# Designing a minibinder against a bacterial DUF86 protein

A tryptophan sits at one end of this largely helical site, with a phenylalanine nearby and a glycine farther along. The target is a bacterial DUF86 domain-containing protein, and the binder has 85 residues. Every structure and change in binding here comes from computation, not measurement.

Target: MGFVCGCASVCCGRLCVSSRDWIHWVRDILEAIGDIQEYTQGLDPDTFASNKRTLHAVVYCLIVIGEAERHIPEDVKARHPDAPWHSMRGMRNFLVHEYPWVSPSVIWETATKNLPPLVEPLQRMIEAEA

Starting binder: NEEELREYFENSLSGFLVRLFESLVRRLIRTGDPRVRRALFSLIEDLTAEEIRFPVRQARKEAPDSPEAQEELDEFEARFDELNQ

This is the structural model for those sequences.
């Protein structure tokens, strides 16, 4: 039994099903950010833009982030309003259908400047809610 | 102020959609490509009024002498206003 329940004697598959199932979605966001950091390591904006394989891999990770956000309960997101939930979902909604129109420079800045600062707040979120 | 808004949009993920929208607006003005216009309209429901108005204001400043650009931006804002009524 790997989750916390307010039940003193038994938390064994009844109504004590973990209300924290969403935590793995936050971990999926963190993993995708880590993958992006690995994929972009050692590149610059120009080599990134011309490396179609890497560009597509990063776009995929951005979609994963937005898809994971969709599975996090609204009441949980309301407790952490400084996280950019709106932008994560919008990323997925647009990229799934319109990625050919996205400037590689916007993808690069998102991947290398905007995502890394989210790691610690998201880790703290998991710790606070665990 | 506009400098604070631009710095916020450029330095946070909260600005991703705005930077994406801004990039597409500039591309629309430069090329007139109807496929870019379609992509812009697909973003409207994911953006707030400020997220749309800021890049439109910047685009107007960048092409002040282009009646075609001003018409595209006017049409876009009219469509946005219609959707938010």
């Amino acid at each position: 039994m790997g989750f916390v329940c307010g039940c003193a004697s038994v938390c064994c598959g009844r109504l004590c099903v973990s209300s924290r199932d969403w935590i793995h979605w936050v971990r999926d966001i963190l993993e995708a950010i880590g993958d992006i950091q690995e994929y972009t390591q050692g590149l610059d904006p120009d080599t990134f833009a011309s490396n179609k394989r890497t560009l597509h891999a990063v776009v995929y990770c951005l979609i994963v982030i937005g898809e994971a956000e969709r599975h996090i309960p609204e009441d949980v997101k309301a407790r952490h309003p400084d996280a950019p939930w709106h932008s994560m979902r919008g990323m997925r909604n647009f990229l799934v259908h319109e990625y050919p129109w996205v400037s590689p420079s916007v993808i690069w800045e998102t991947a290398t400047k905007n995502l890394p600062p989210l790691v610690e707040p998201l880790q703290r979120m998991i710790e606070a809610e665990a | 102020n506009e400098e604070e808004l631009r710095e916020y949009f450029e330095n946070s993920l909260s600005g991703f959609l705005v930077r994406l929208f801004e990039s597409l607006v500039r591309r629309l003005i430069r090329t007139g490509d109807p496929r870019v216009r379609r992509a812009l309209f697909s973003l409207i429901e994911d953006l707030t009024a400020e997220e749309i108005r800021f890049p439109v204001r910047q685009a107007r400043k960048e092409a002040p002498d282009s009646p075609e650009a001003q018409e595209e931006l006017d049409e876009f804002e009219a469509r946005f206003d219609e959707l938010n009524q």

Binder helices 2 and 3 make most of the starting contacts. Each candidate is built on the current lead, the best design so far, and compared with it. Replacements are always in the binder.

## L43D

Q: L43, in helix 3, packs against target F94. How is predicted binding affected by L43D?

A: Negatively. No reliable pose emerges. A carboxylate is probably a poor substitute for leucine against an aromatic ring.

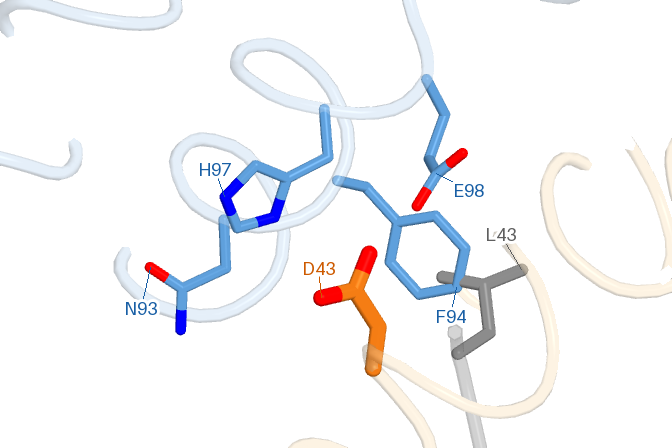
L43D near target N93, F94, H97 and E98, with the old side chain gray, the new one orange and target residues blue. Throughout, dashed lines are the polar contacts of just the one model drawn; the text counts only contacts that most of the models share.

## R35W

Q: R35, in helix 3, lies against target W101. Does R35W undermine the starting design's modelled binding?

A: Yes, severely, and the binder cannot be placed with confidence. Arginine can lie flat on an indole, whereas a second rigid ring may not fit.

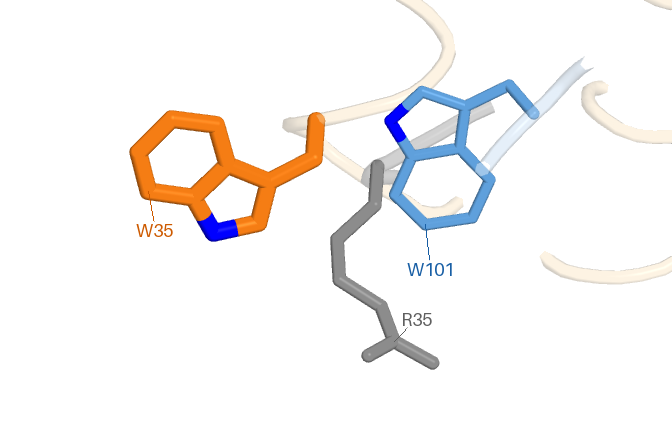
R35W beside target W101.

## A39H

Q: A39, one turn along, also touches target W101. True or false: A39H strengthens predicted binding.

A: False; it weakens, and the pose is uncertain. There may be room here for little more than a methyl group.

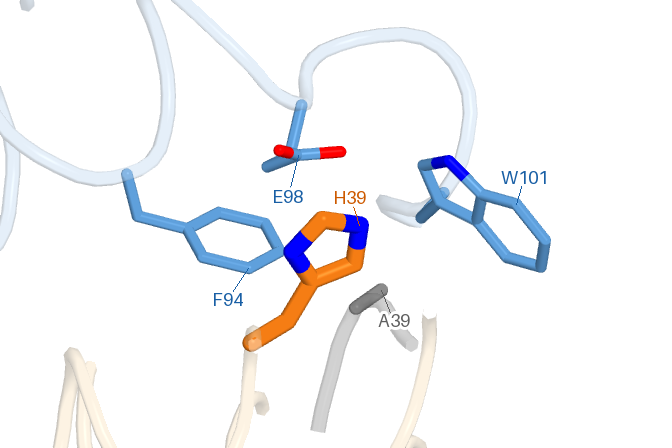
A39H with target F94, E98 and W101.

## R19I+D46T

Q: R19, in helix 2, hydrogen-bonds to target T110 and N114. D46, in helix 3, touches target G90, hydrogen-bonds to N93 and has a backbone hydrogen bond with H86. Up, down or flat: predicted binding after R19I+D46T?

A: Down, with no dependable pose. Isoleucine cannot make arginine's side-chain hydrogen bonds and threonine lacks aspartate's charge, but either could be responsible.

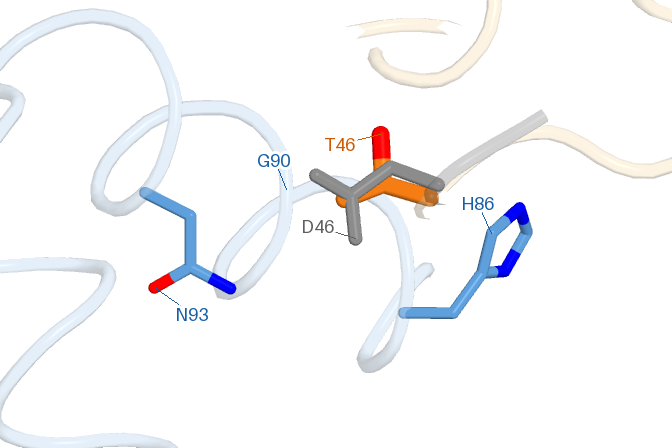
D46T with target H86, G90 and N93.

## D46E

Q: D46 still meets target H86, G90 and N93. Would ordering D46E be expected to give us a better binder?

A: Yes, a better one in the model. E46 keeps those contacts and adds packing against target N93, though binder R27 slips off target W101. The extra methylene probably lets the acid reach its partner more comfortably. This becomes the current lead.

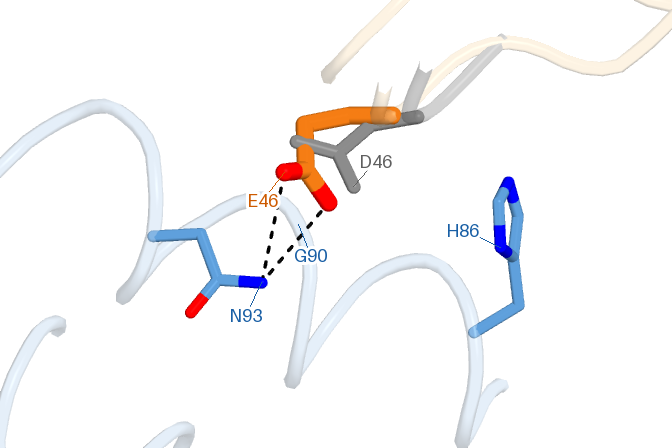
D46E with target H86, G90 and N93.

## S12T+L17F

Q: S12, in the loop before helix 2, grazes target N114, while L17, within that helix, rests on target H86 and G90. How does predicted binding respond to S12T+L17F?

A: Positively. T12 makes a backbone hydrogen bond with target N114, and F17 covers S87, G90 and M91. Binder L13 shifts from target N114 and L115 to pack against S87, M88 and M91. Glycine's lack of a side chain may leave room for the ring, but neither replacement can take sole credit. Both join the current lead.

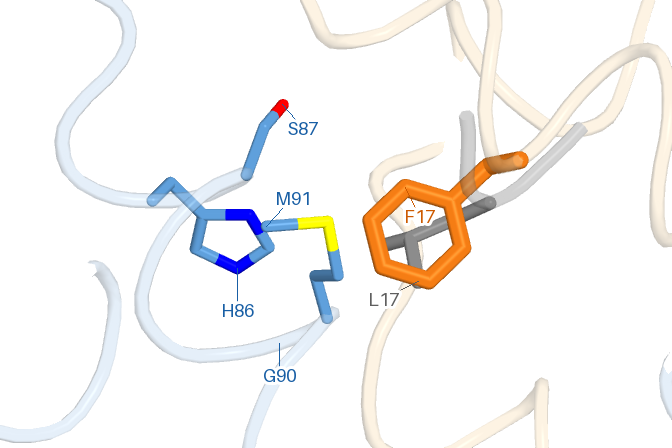
L17F with target H86, S87, G90 and M91.

## F17Y+L20I

Q: F17 covers target S87, G90 and M91, and L20, also in helix 2, touches target F94 and V102. Does F17Y+L20I undermine the current lead's modelled binding?

A: Yes, it does. Y17 hydrogen-bonds to the target backbone at S87 and M91 but stops packing on M91, while I20 adds target V106. Burying a hydroxyl may cost more than those bonds repay, or isoleucine's branching may suit the helix less well.

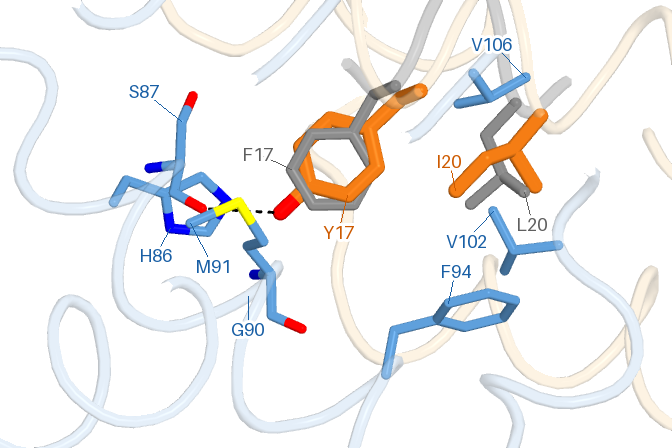
F17Y+L20I with target H86, S87, G90, M91, F94, V102 and V106.

## S42R

Q: S42, in helix 3, only brushes target F94 and E98. True or false: S42R strengthens predicted binding.

A: True, it improves. R42 lies against target H97 and E98 and forms a salt bridge with E98, although binder E51 loses a hydrogen bond to target S87. Arginine's reach and complementary charge probably explain the gain. The current lead now includes R42.

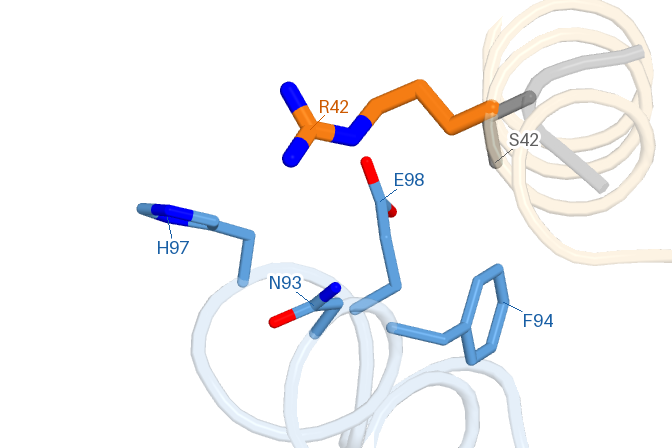
S42R with target N93, F94, H97 and E98.

## T12Y

Q: T12 has a backbone hydrogen bond with target N114. Does predicted binding go up, down or stay flat after T12Y?

A: Down, sharply. That bond survives and new contacts appear, including a salt bridge from binder R19 to target E109, but binder F9 loses its backbone bond with N114. The large ring may disturb how the loop sits.

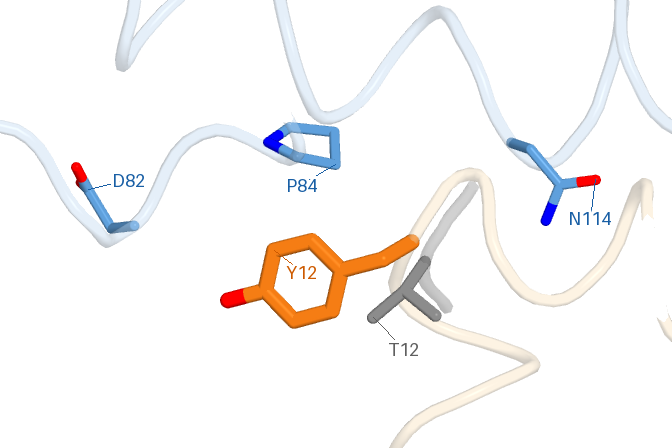
T12Y with target D82, P84 and N114.

## L43I

Q: L43 remains against target F94. Should we expect a better binder if we order L43I?

A: No, the prediction is a much worse one. I43 still touches F94, but binder F9, L13 and E46 lose contacts with target N114, M91 and G90, respectively. Branching nearer the backbone may shift the whole fit. Taken with L43D, this suggests that shape matters alongside hydrophobicity.

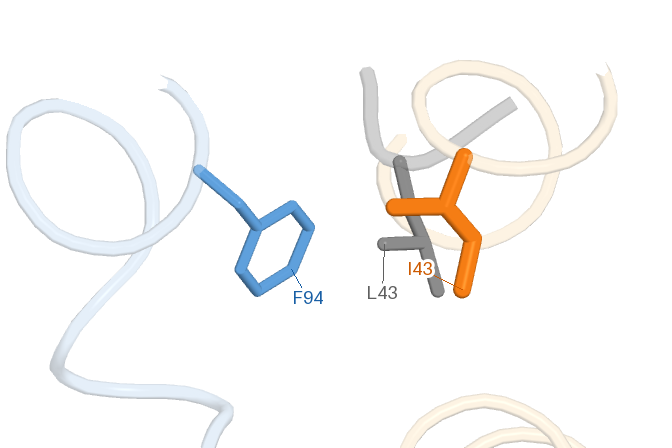
L43I against target F94.

## N11G+S14P

Q: N11, in helix 1, skims target N114, and S14, in helix 2, skims target S87. What does N11G+S14P do to predicted binding?

A: It harms it greatly. P14 packs against target S87, while G11 only grazes K113, N114 and P117. Flexible glycine and rigid proline could each disturb the turn between the helices.

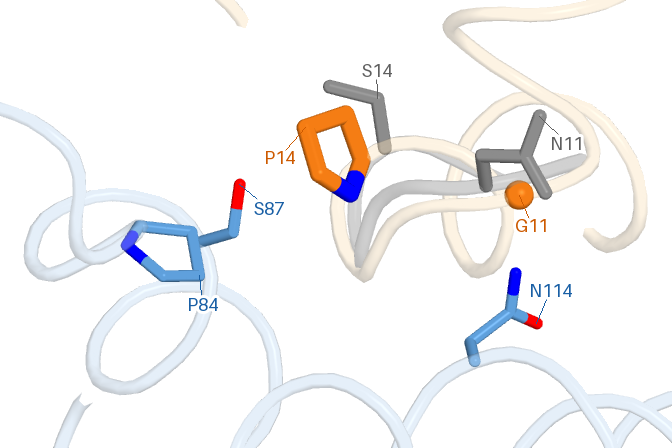
N11G+S14P with target P84, S87 and N114.

## R37K

Q: R37, in helix 3, has no lasting contact with the target. Does R37K undermine modelled binding?

A: No, it keeps pace. K37 also stays clear of the target and preserves the charge, so little effect is unsurprising. The current lead keeps R37.

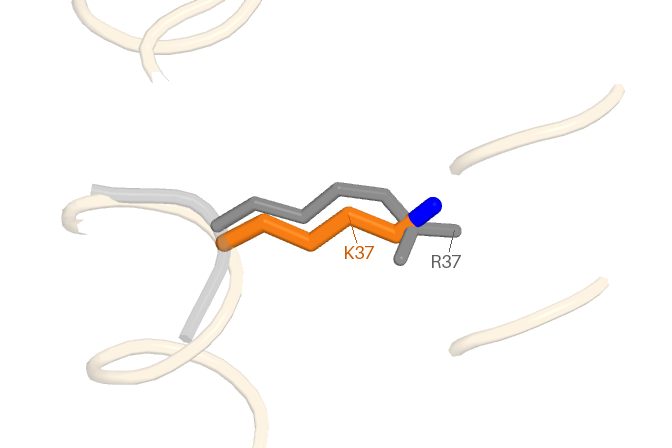
R37K, with no target residue close enough to draw.

## L20K

Q: L20 sits against target F94 and V102. True or false: L20K strengthens predicted binding.

A: False; it becomes far weaker, and no trustworthy pose remains. Lysine probably forces a charge into a hydrophobic patch, where it would have to shed water.

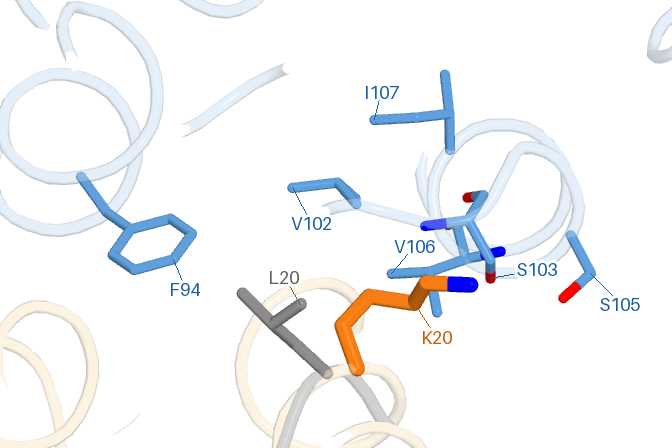
L20K laid onto the earlier design's pose, with target F94, V102, S103, S105, V106 and I107.

## L13K

Q: L13, early in helix 2, nestles among target P84, S87, M88 and M91. Up, down or flat for predicted binding after L13K?

A: Down, a long way. K13 touches target P84 and has a backbone hydrogen bond with S87, but leaves both methionines. Binder F9 and T12 also lose their backbone bonds with target N114. Leucine seems to anchor this end in a way that charged lysine cannot.

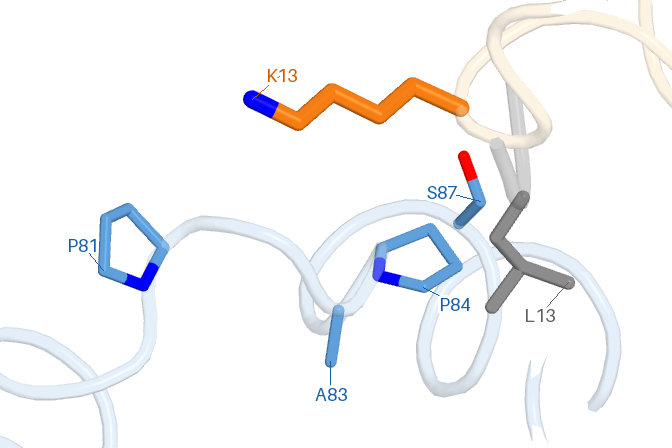
L13K with target P81, A83, P84 and S87, the old binder laid onto the new pose.

## N11G+P55A

Q: N11 lightly touches target N114, and P55, in helix 4, makes no steady target contact. Would ordering N11G+P55A get us a better binder, as predicted?

A: No, a worse one. Neither position changes its contacts, but binder F9 loses its backbone bond with target N114. Both candidates containing G11 fare worse, which casts suspicion on glycine's flexibility, although it is never tested alone.

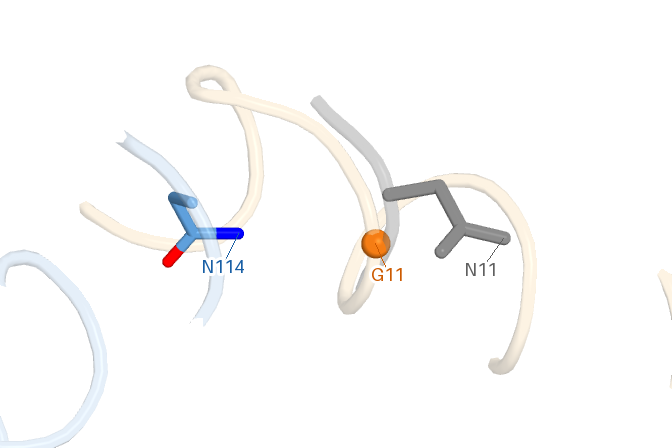
N11G beside target N114.

## E68Q

Q: E68, in helix 5, does not engage the target. How is computed binding affected by E68Q?

A: It isn't, really. Q68 makes no steady contact either, so this charge appears to matter little. The current lead stays as it is.

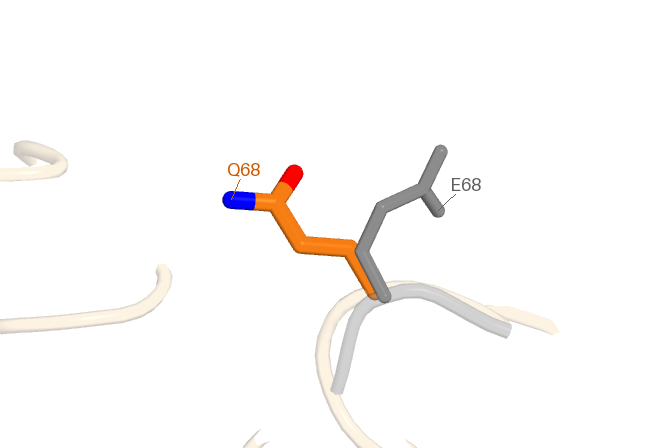
E68Q, with no target residue near enough to show.

## R38H

Q: R38, in helix 3, starts out paired with target E98 but has no steady target contact in the current lead. Does R38H undermine modelled binding?

A: No, it holds level. H38 just brushes E98. With binder R42 supplying that salt bridge, R38 is probably dispensable, but the replacement brings no gain and is not kept.

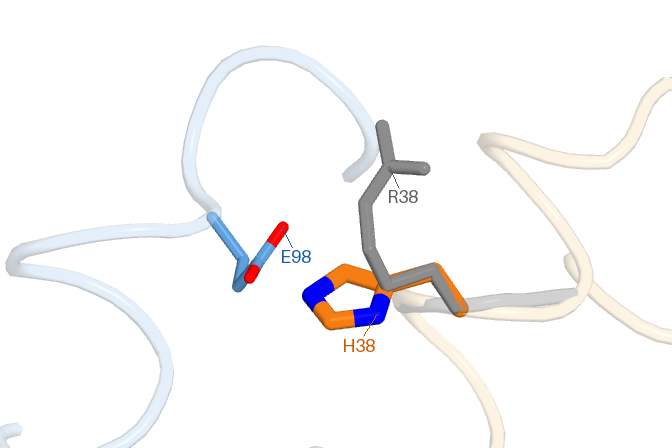
R38H near target E98.

## What this target wants

The best design is S12T+L17F+S42R+D46E. Its predicted binding is far better than that of the starting binder, and its interface is modelled with confidence.

Final binder: NEEELREYFENTLSGFFVRLFESLVRRLIRTGDPRVRRALFRLIEELTAEEIRFPVRQARKEAPDSPEAQEELDEFEARFDELNQ

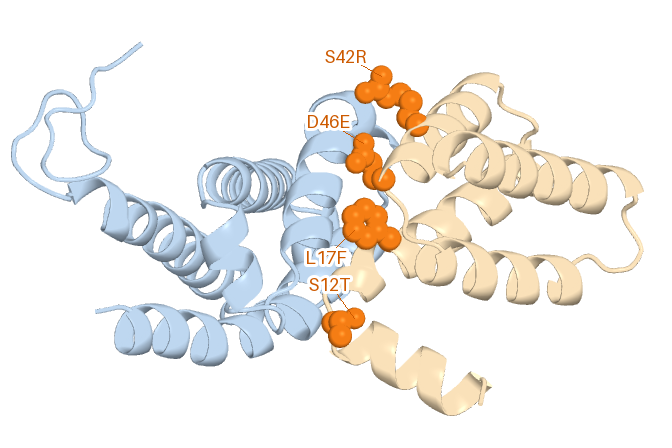
The final complex, with the target pale blue, the binder pale orange and side chains that differ from the start as orange spheres.

The predictions favor a hydrophobic center: binder L13 against target M88 and M91, F17 over G90, L20 against F94 and V102, and L43 against F94. Binder F16 adds packing on target M91, L95, V106 and T110, though it is never varied. Beside target W101, they favor keeping binder R35 and a small side chain at 39.

Around that center, they favor long polar side chains: binder R42 pairing with target E98, E46 reaching N93, and R19 bonding to N114. Target N114 also makes backbone hydrogen bonds with binder F9, E10 and T12, and every modelled candidate that loses the F9 bond fares worse.

The predictions argue against charges at binder positions 13, 20 and 43, isoleucine at 43, and rings at 12, 35 and 39. They also suggest caution with glycine or proline around the first turn. Positions 37, 38 and 68 tolerate the replacements tried, with no predicted gain.